A tyrosine stands between the two helices of this 65-residue minibinder, touched by both, in the modelled complex with a Sel1 repeat protein from Snodgrassella. Computation was the sole source of the structures and binding effects described here, and nothing was measured.

Target sequence (possibly one domain of the protein): MSNEKMDTKKSDKFLSTLEAAQKGDADAQFNLGVMYENGEETEQNYAEAYKYYRLAAEQGNIGAQVNLGLFYSEGYEVEQNYEKAAEYYAAAAAQGDAIAQYNLGLLYENGDGVE

Starting binder: MKEMTKEELIERAKEIRKDFLENEEEKEKKAEEARELYDAGEGNDPYQIQSYYQLKRNIEKALKR

The predicted pose of the binder on its target:
Amino acid sequence: MSNEKMDTKKSDKFLSTLEAAQKGDADAQFNLGVMYENGEETEQNYAEAYKYYRLAAEQGNIGAQVNLGLFYSEGYEVEQNYEKAAEYYAAAAAQGDAIAQYNLGLLYENGDGVE
Amino acid sequence: MKEMTKEELIERAKEIRKDFLENEEEKEKKAEEARELYDAGEGNDPYQIQSYYQLKRNIEKALKR
Repeated sequence: MSNEKMDTKKSDKFLSTLEAAQKGDADAQFNLGVMYENGEETEQNYAEAYKYYRLAAEQGNIGAQVNLGLFYSEGYEVEQNYEKAAEYYAAAAAQGDAIAQYNLGLLYENGDGVE
Repeated sequence: MKEMTKEELIERAKEIRKDFLENEEEKEKKAEEARELYDAGEGNDPYQIQSYYQLKRNIEKALKR
């Protein structure tokens, strides 16, 4: 048995995160989304990052909600949409997240996509 | 802290920006510490790292406007 067939620490981290995410763990779904977004432990894939952020955000994960807000505000993987960005930021801001409060406040201050 | 009006959020953003600018060195140090833990496989909270850099980027972008 070759002891060089994989970096067990990296493979274990990705595989355990993937398993938990597939079982519906919102924190694991967020972490997996970050891995895909950054190309950490796996090849970079913004579409998979978006997919897992959606799943985690639907369960109330603050980080995923903020990251989806960024995807929509900057047009990463999706067409830029400040109204959707505000909706996601508002969800995280309602949970008390300071970054989401800043981002949403900035959208309001600039008048981008909000009434 | 469930609901904030548009005006309250604008004021909150100004408070967060002021706090960041006044304490940037401390916040950067904390983000770097979290990065080191995450890179060592001991931290599983990438949002702590992400939140600092997102905030920094957005404040700098806003100041250029």

That tyrosine was the target's Tyr102. The binder's first helix also ran along target Gln101 and Tyr108, while its second stretched from target Phe30 past Asn67 to Leu106. Each trial was built on, and compared with, the best design so far, called the working design. Changed residues below always belong to the binder, and the partners they touch to the target.

Trial 1 combined p.Arg12Lys in the first helix with p.Gln50Glu in the second. Arg12 had lain against Gln101 and hydrogen-bonded to it, and Gln50 had bonded to Asn67. The variant was a poorer predicted binder. Lys12 still touched Gln101 but made no bond, while Glu50 traded Asn67 for Asn38 and Val34 and came near Glu37. Lost bonds and repulsion between acids may both have contributed.

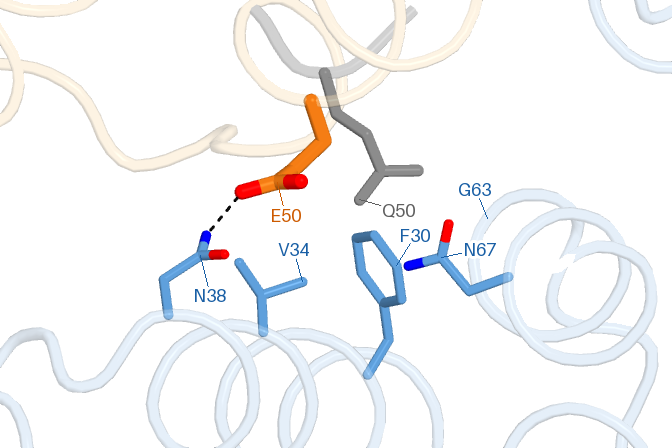
The p.Gln50Glu change near target Val34, Asn38 and Asn67, with the old side chain gray, the new one orange and target residues blue. Here and below, any dashes link polar atoms that lie close in one sampled model; the description keeps to bonds found in a majority of the models.

Trial 2 made p.Lys2Glu, p.Ser51Asn, p.Gln54Arg and p.Leu55Glu. Lys2 had grazed Ala94, Ser51 had rested on Ile99, Gln54 had bonded to Asn67 beside Leu70, and Leu55 had covered Ile99 and Tyr102. This set ranked lower, and no reliable binding arrangement emerged. Placing a charge on the hydrophobic patch under position 55 was one plausible cost.

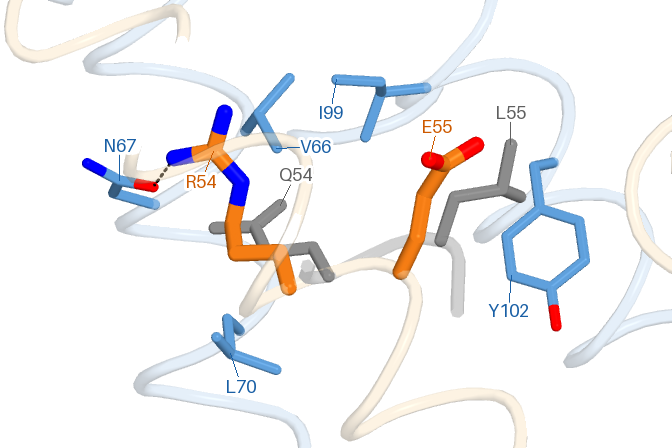
The p.Gln54Arg and p.Leu55Glu changes with target Asn67, Leu70, Ile99 and Tyr102.

Trial 3 brought p.Arg17Gln, p.Gln50Asn, p.Arg57Gln and p.Asn58Glu. The arginines had formed salt bridges with Glu109 and Glu74 respectively, Gln50 had bonded to Asn67, and Asn58 to Asn103. The modelled interface improved, and this became the working design. Gln17 hydrogen-bonded to Tyr102, and Glu58 lay against Tyr102 and Asn103, though close to the like charge of Glu74. Asn50 and Gln57 had no stable partner. Closer engagement of Tyr102 may have outweighed the lost salt bridges.

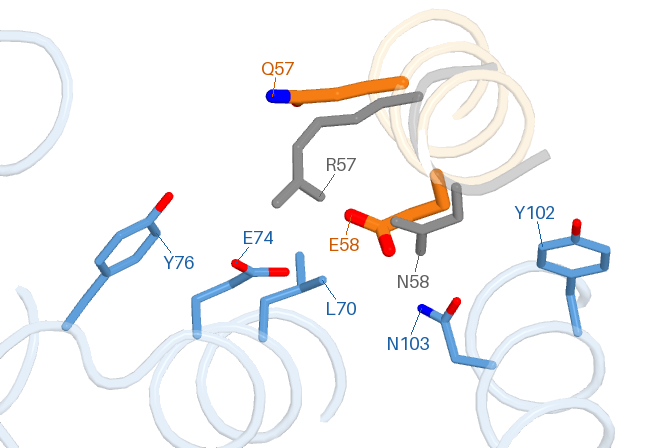
The p.Asn58Glu and p.Arg57Gln changes with target Glu74, Tyr102 and Asn103.

Trial 4 paired p.Lys6Leu with p.Tyr47Phe. Lys6 had leaned on Tyr108, and Tyr47 had nestled among Phe30, Ile62 and Gly63 while bonding to Asp97. The pair was predicted to be strongly deleterious, leaving no trustworthy model of the complex. Phenylalanine lacks the hydroxyl suited to bonding with Asp97, a likely cost that could not be separated from the loss of Lys6.

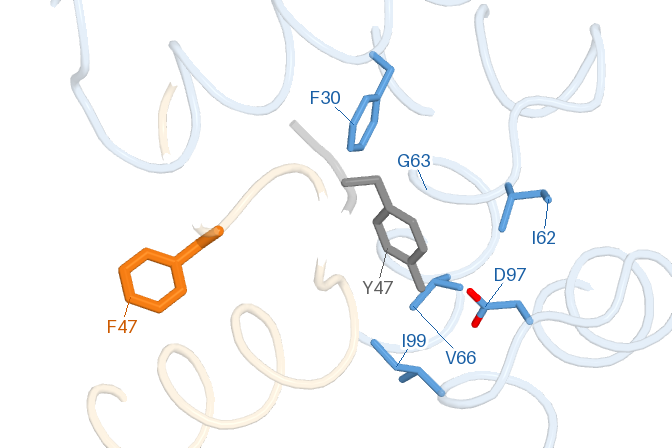
The p.Tyr47Phe variant laid onto the earlier design's pose, with target Phe30, Ile62 and Asp97.

In trial 5, p.Lys14Glu replaced a lysine at the fringe of Glu109, and p.Leu55Ile a leucine on Ile99 and Tyr102. The design underperformed in silico. Ile55 kept both partners, but Glu14 put an acid beside Glu109, and binder Tyr47 lost packing against Ile62 and Asp97. Repulsion, or a shift caused by isoleucine's branching near the backbone, could have been responsible.

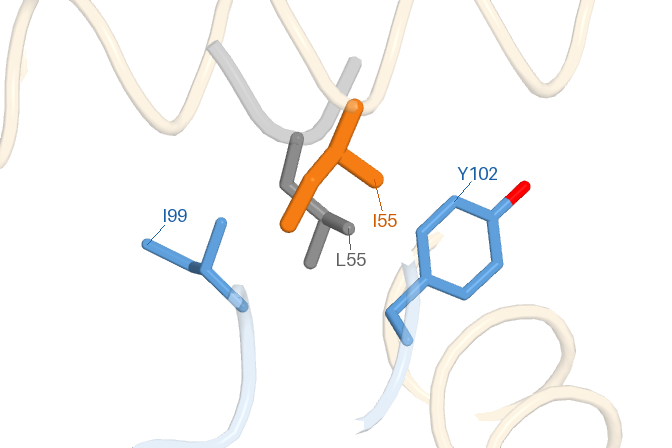
The p.Leu55Ile change with target Ile99 and Tyr102.

Trial 6 altered both ends of the second helix with p.Pro46Leu and p.Ala62Asn. Pro46 had sat on Phe30 and Asn31, while Ala62 had scarcely reached Tyr102 and Leu106. The result was a better predicted binder, and both changes were kept. Leu46 settled on Asn31 and Val34, and Asn62 bonded to Tyr102 while touching Leu106. The longer side chains probably secured the helix ends, one through hydrophobic contact and the other through its amide.

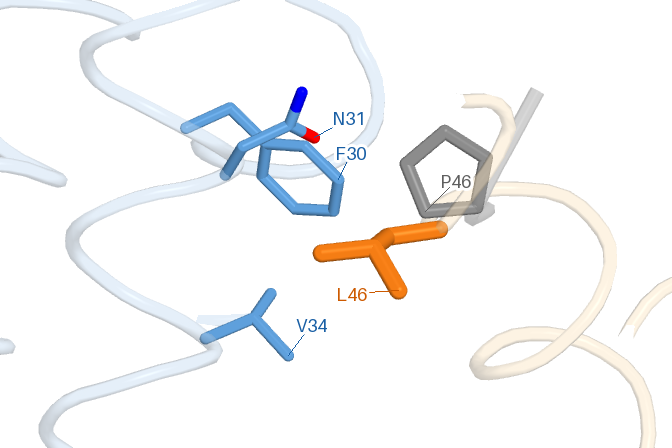
The p.Pro46Leu change with target Phe30, Asn31 and Val34.

Trial 7 tested p.Glu58Gln and p.Asn62Ile. Glu58 had touched Leu70, Tyr102 and Asn103 near Glu74, and Asn62 had bonded to Tyr102 beside Leu106. The modelled interface deteriorated. Gln58 bonded to Asn103 but gave up the glutamate's packing, and Ile62 retained only Leu106. Relieving the repulsion apparently did not repay the looser hold on Tyr102.

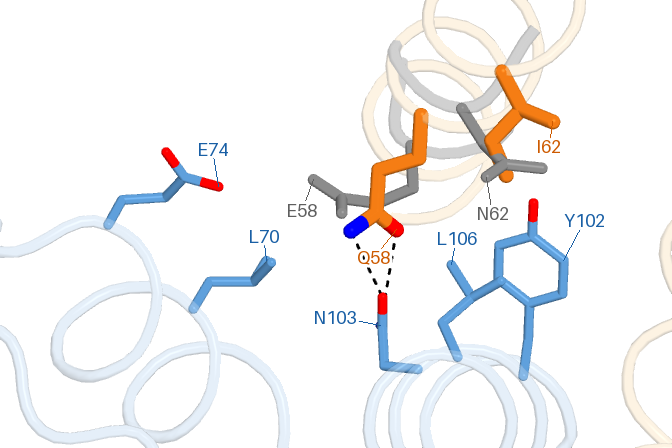
The p.Glu58Gln and p.Asn62Ile changes with target Tyr102, Asn103 and Leu106.

Trial 8 introduced p.Met1Ser, p.Tyr38Phe, p.Asn44Lys and p.Gln54Asn. Met1 had no steady partner, Tyr38 had touched Lys13 with a backbone hydrogen bond, and Asn44, in the connecting loop, had brushed Asn31. Gln54 had bonded to Asn67 amid Leu70 and Ile99. The variant ranked higher and became the working design. Ser1 stayed free, Phe38 added Met35, and Asn54 kept Asn67 and Leu70. Binder Lys44 and Leu46 gained backbone bonds with Asn31, and binder Asn50 reached Phe30 and Val34. This end of the binder seemingly sat more snugly, though no single change could be credited.

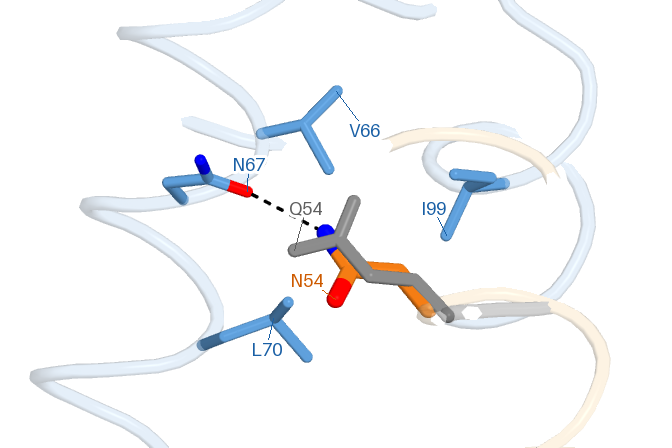
The p.Gln54Asn change with target Asn67, Leu70 and Ile99.

Trial 9 comprised p.Lys6Asp, p.Phe38Leu, p.Asp45Gln and p.Leu46Tyr. Lys6 had contacted Tyr108, Phe38 had covered Lys13 and Met35, Asp45 had lain near the like-charged Asp27, and Leu46 had met Asn31 and Val34. The design was a far poorer predicted binder, with no dependable placement on the target. Tyrosine may have been too bulky at 46, but without modelled contacts the cause stayed open.

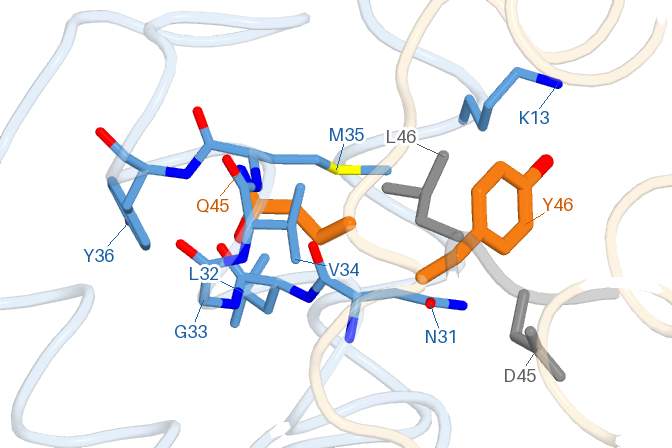
The p.Leu46Tyr and p.Asp45Gln changes laid onto the earlier design's pose, with target Asn31, Val34 and Met35.

Trial 10 applied p.Leu9Gln, p.Ile16His, p.Phe38Tyr and p.Ser51Thr. Leu9 had spanned Gln101, Leu104 and Tyr108, and Ile16 had covered Ala98, Gln101 and Tyr102. Phe38 had rested on Lys13 and Met35, with Ser51 only skimming Asp97 and Ile99. The variant underperformed badly in silico. His16 kept its partners and added a bond to Gln101, and Thr51 met Ile99, but Gln9 held only Tyr108 and Tyr38 lost Met35. The reduced hydrophobic packing probably cost more than the new bond returned.

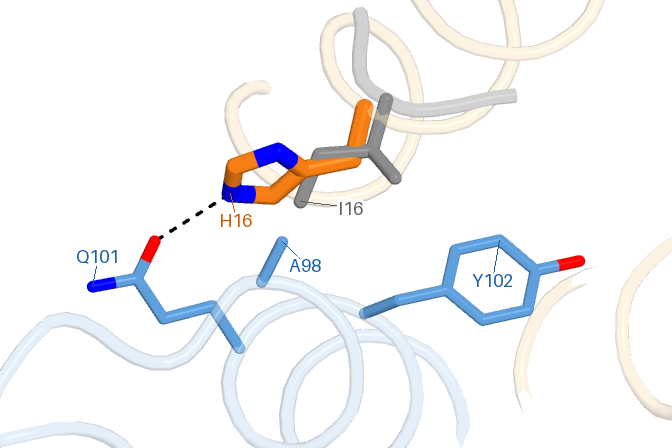
The p.Ile16His change with target Ala98, Gln101 and Tyr102.

Trial 11 made p.Gln17Lys and p.Glu58Thr, where Gln17 had bonded to Tyr102 and Glu58 had touched Leu70, Tyr102 and Asn103. These changes were predicted to be deleterious. Lys17 hardly reached Tyr102, Thr58 touched nothing but that tyrosine, and binder Asn62 lost both its partners. The network around Tyr102 appeared to loosen from both sides.

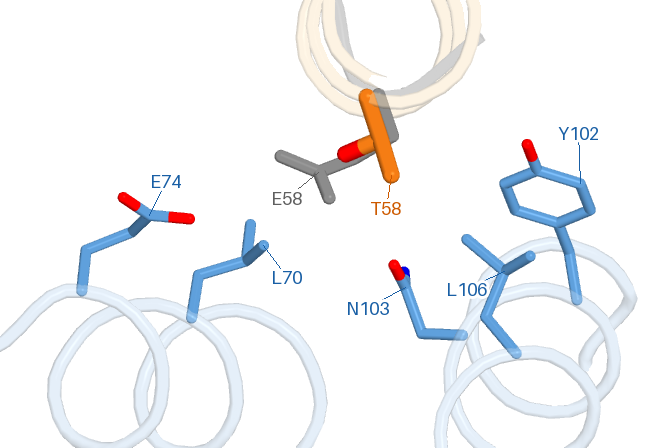
The p.Glu58Thr change with target Leu70, Tyr102 and Asn103.

In trial 12, p.Gln17Trp replaced the same bonding glutamine, and p.Asp45Ser the loop acid near Asp27. The design ranked lower. Trp17 lay against Tyr102 without a bond, Ser45 only grazed Phe30 and Asn31, and binder Asn62 left Leu106. Aromatic bulk seemed a poor substitute for the amide, even with a repulsion removed elsewhere.

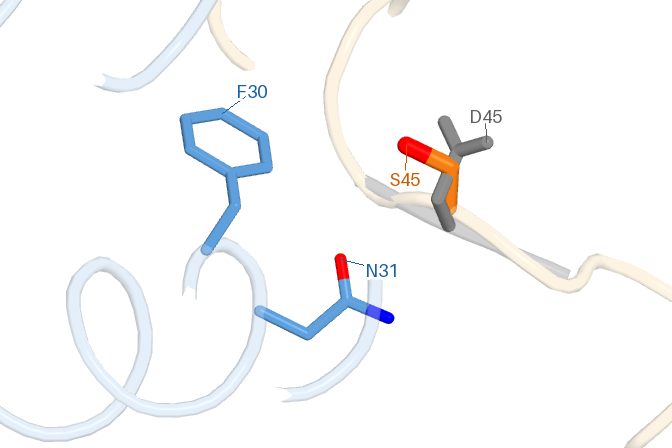
The p.Asp45Ser change with target Phe30 and Asn31.

Trial 13 joined p.Arg12Ser to p.Phe38Glu. Arg12 had both covered and bonded to Gln101, and Phe38 had contacted Lys13 and Met35. The modelled interface worsened. Ser12 kept a bond but not the packing. Glu38 formed a salt bridge with Lys13, yet lost Met35 and the backbone bond, and binder Lys44 lost its bond with Asn31. An exposed charge pair, weakened by water, probably could not replace these contacts.

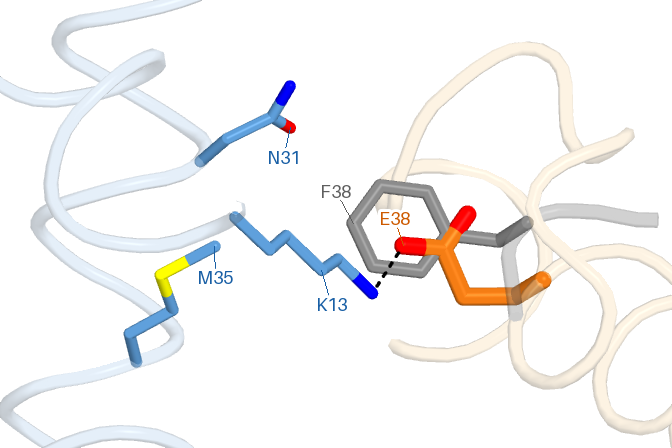
The p.Phe38Glu change with target Lys13, Asn31 and Met35.

Trial 14 involved p.Leu9Phe, p.Ile16Phe, p.Gln17Asp and p.Leu46Thr. Leu9 and Ile16 had lined the target helix from Ala98 to Tyr108, Gln17 had bonded to Tyr102, and Leu46 had rested on Asn31 and Val34. The variant ranked far lower and could not be placed with confidence. The larger rings may have crowded the first helix off the target, though no contacts were available to check this.

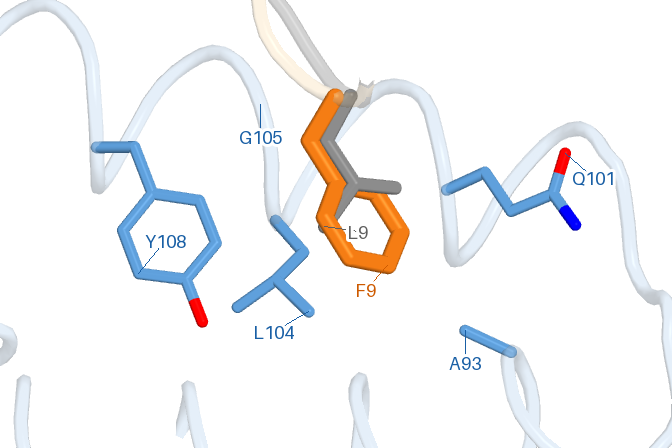
The p.Leu9Phe change with target Gln101, Leu104 and Tyr108.

Trial 15 carried p.Lys6Gln, p.Ile10Val, p.Phe38Tyr and p.Ser51Val. Lys6 and Ile10 had touched Tyr108, with Ile10 also on Glu109. Phe38 had met Lys13 and Met35, and Ser51 had been at the edge of Asp97 and Ile99. This was a poorer predicted binder. Gln6 and Val10 kept their partners and Val51 reached Ile99, but Tyr38 again lacked Met35 and binder Asn50 left Val34. These modest losses explained the outcome only in part.

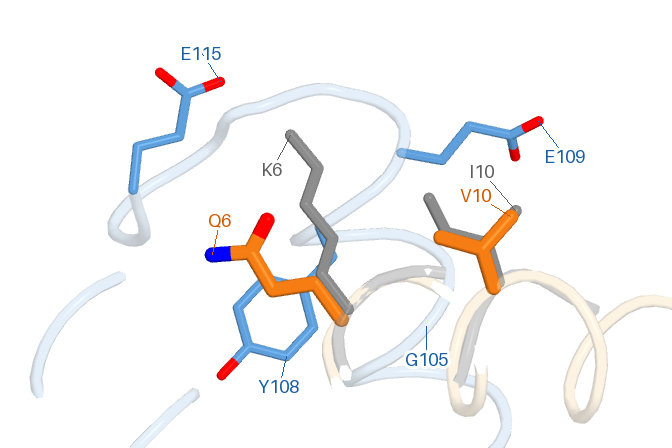
The p.Ile10Val and p.Lys6Gln changes with target Tyr108 and Glu109.

Trial 16 paired p.Lys2Ile, at a position with no lasting contact, with p.Leu55Met, where leucine had covered Ile99 and Tyr102. The variant outperformed the working design in silico and replaced it. Ile2 lay on Ala94, their backbones hydrogen-bonded, and Met55 extended to Ala98 while keeping the leucine's partners. Binder Ala13 lost Gly105. A fastened N-terminus and the reach of a flexible, unbranched side chain may each have helped.

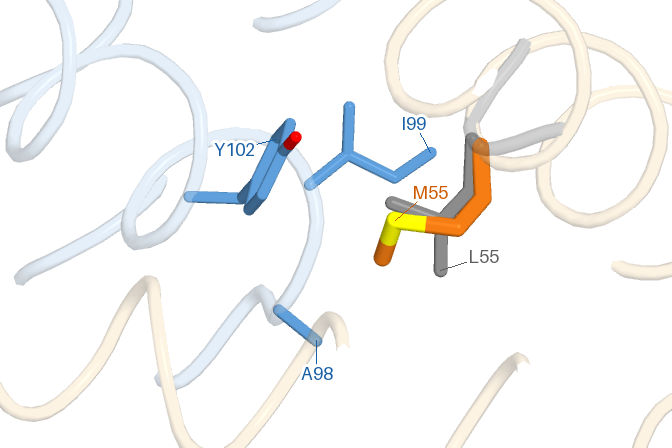
The p.Leu55Met change with target Ala98, Ile99 and Tyr102.

Trial 17 tried p.Leu9His and p.Leu46Phe. Leu9 had bridged Gln101, Leu104 and Tyr108, and Leu46 had contacted Asn31 and Val34. The prediction was deleterious. Phe46 added Met35, but His9 lost Gln101 and binder Ile2 came away from Ala94. The more polar histidine may have unsettled the start of the first helix.

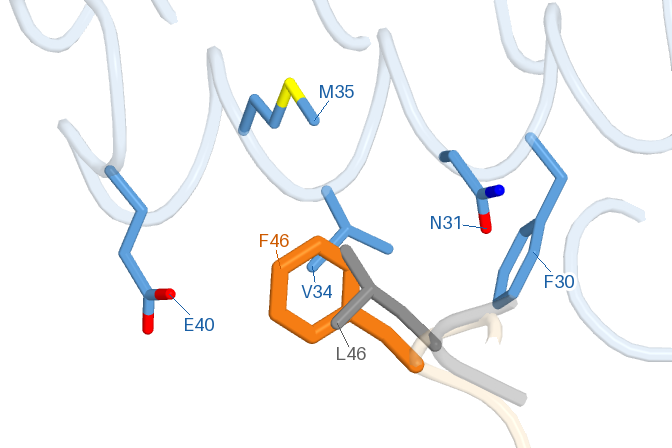
The p.Leu46Phe change with target Asn31, Val34 and Met35.

Trial 18 combined p.Lys6Asp with p.Asn54Leu. Lys6 had lain on Tyr108, and Asn54 had bonded to Asn67 beside Leu70. The modelled interface deteriorated sharply. Asp6 still touched Tyr108, and Leu54 met Leu70 and Ile99 but could not bond to Asn67. Binder Ile2 lost its backbone bond, and binder Leu9 and Asn50 lost Gln101 and Phe30 respectively. An unpartnered Asn67 and an added acid facing an acidic target were both plausible causes.

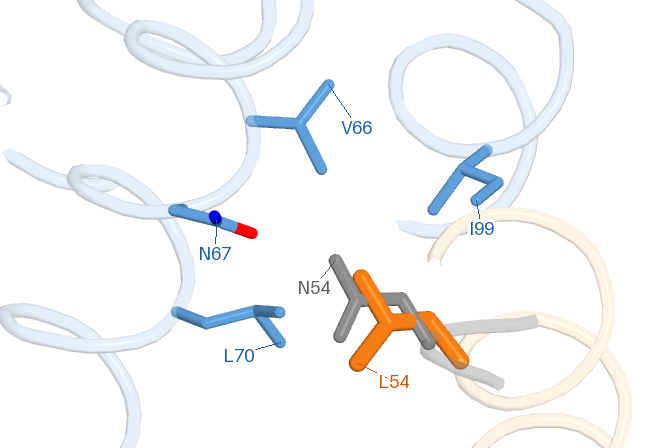
The p.Asn54Leu change with target Asn67, Leu70 and Ile99.

The best design overall came from trial 16 and included the changes of trials 3, 6 and 8. It was a far better predicted binder than the start, with a confidently modelled interface.

Final binder: SIEMTKEELIERAKEIQKDFLENEEEKEKKAEEARELFDAGEGKDLYQINSYYNMKQEIEKNLKR

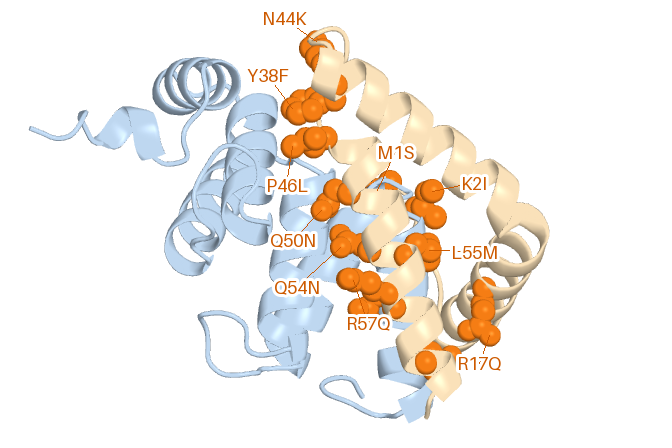
The whole final complex, with the target pale blue, the binder pale orange and side chains that differ from the start as orange spheres.

Although changes always came in groups, the predictions favored a binder that surrounded target Tyr102 with amides at binder positions 17 and 62 and packing from Ile16, Met55 and Glu58. Along the first helix, they favored aliphatic Ile2 on target Ala94, Leu9 on target Leu104 and Tyr108, long-chained Lys6 and Arg12 on target Tyr108 and Gln101, and Phe38 on target Met35. Along the second, they favored Leu46 on target Val34, a tyrosine at 47 bonding to target Asp97, and a small amide at 54 for target Asn67.

The predictions weighed against polar or bulky replacements for binder Leu9 and Ile16, acids at binder positions 6, 14, 38, 50 and 55, and swapping the bonding side chains at 17, 47, 54 and 62 for hydrophobic ones. Gaining a salt bridge or removing a nearby like charge did not pay in the models when packing or hydrogen bonds were lost along with it.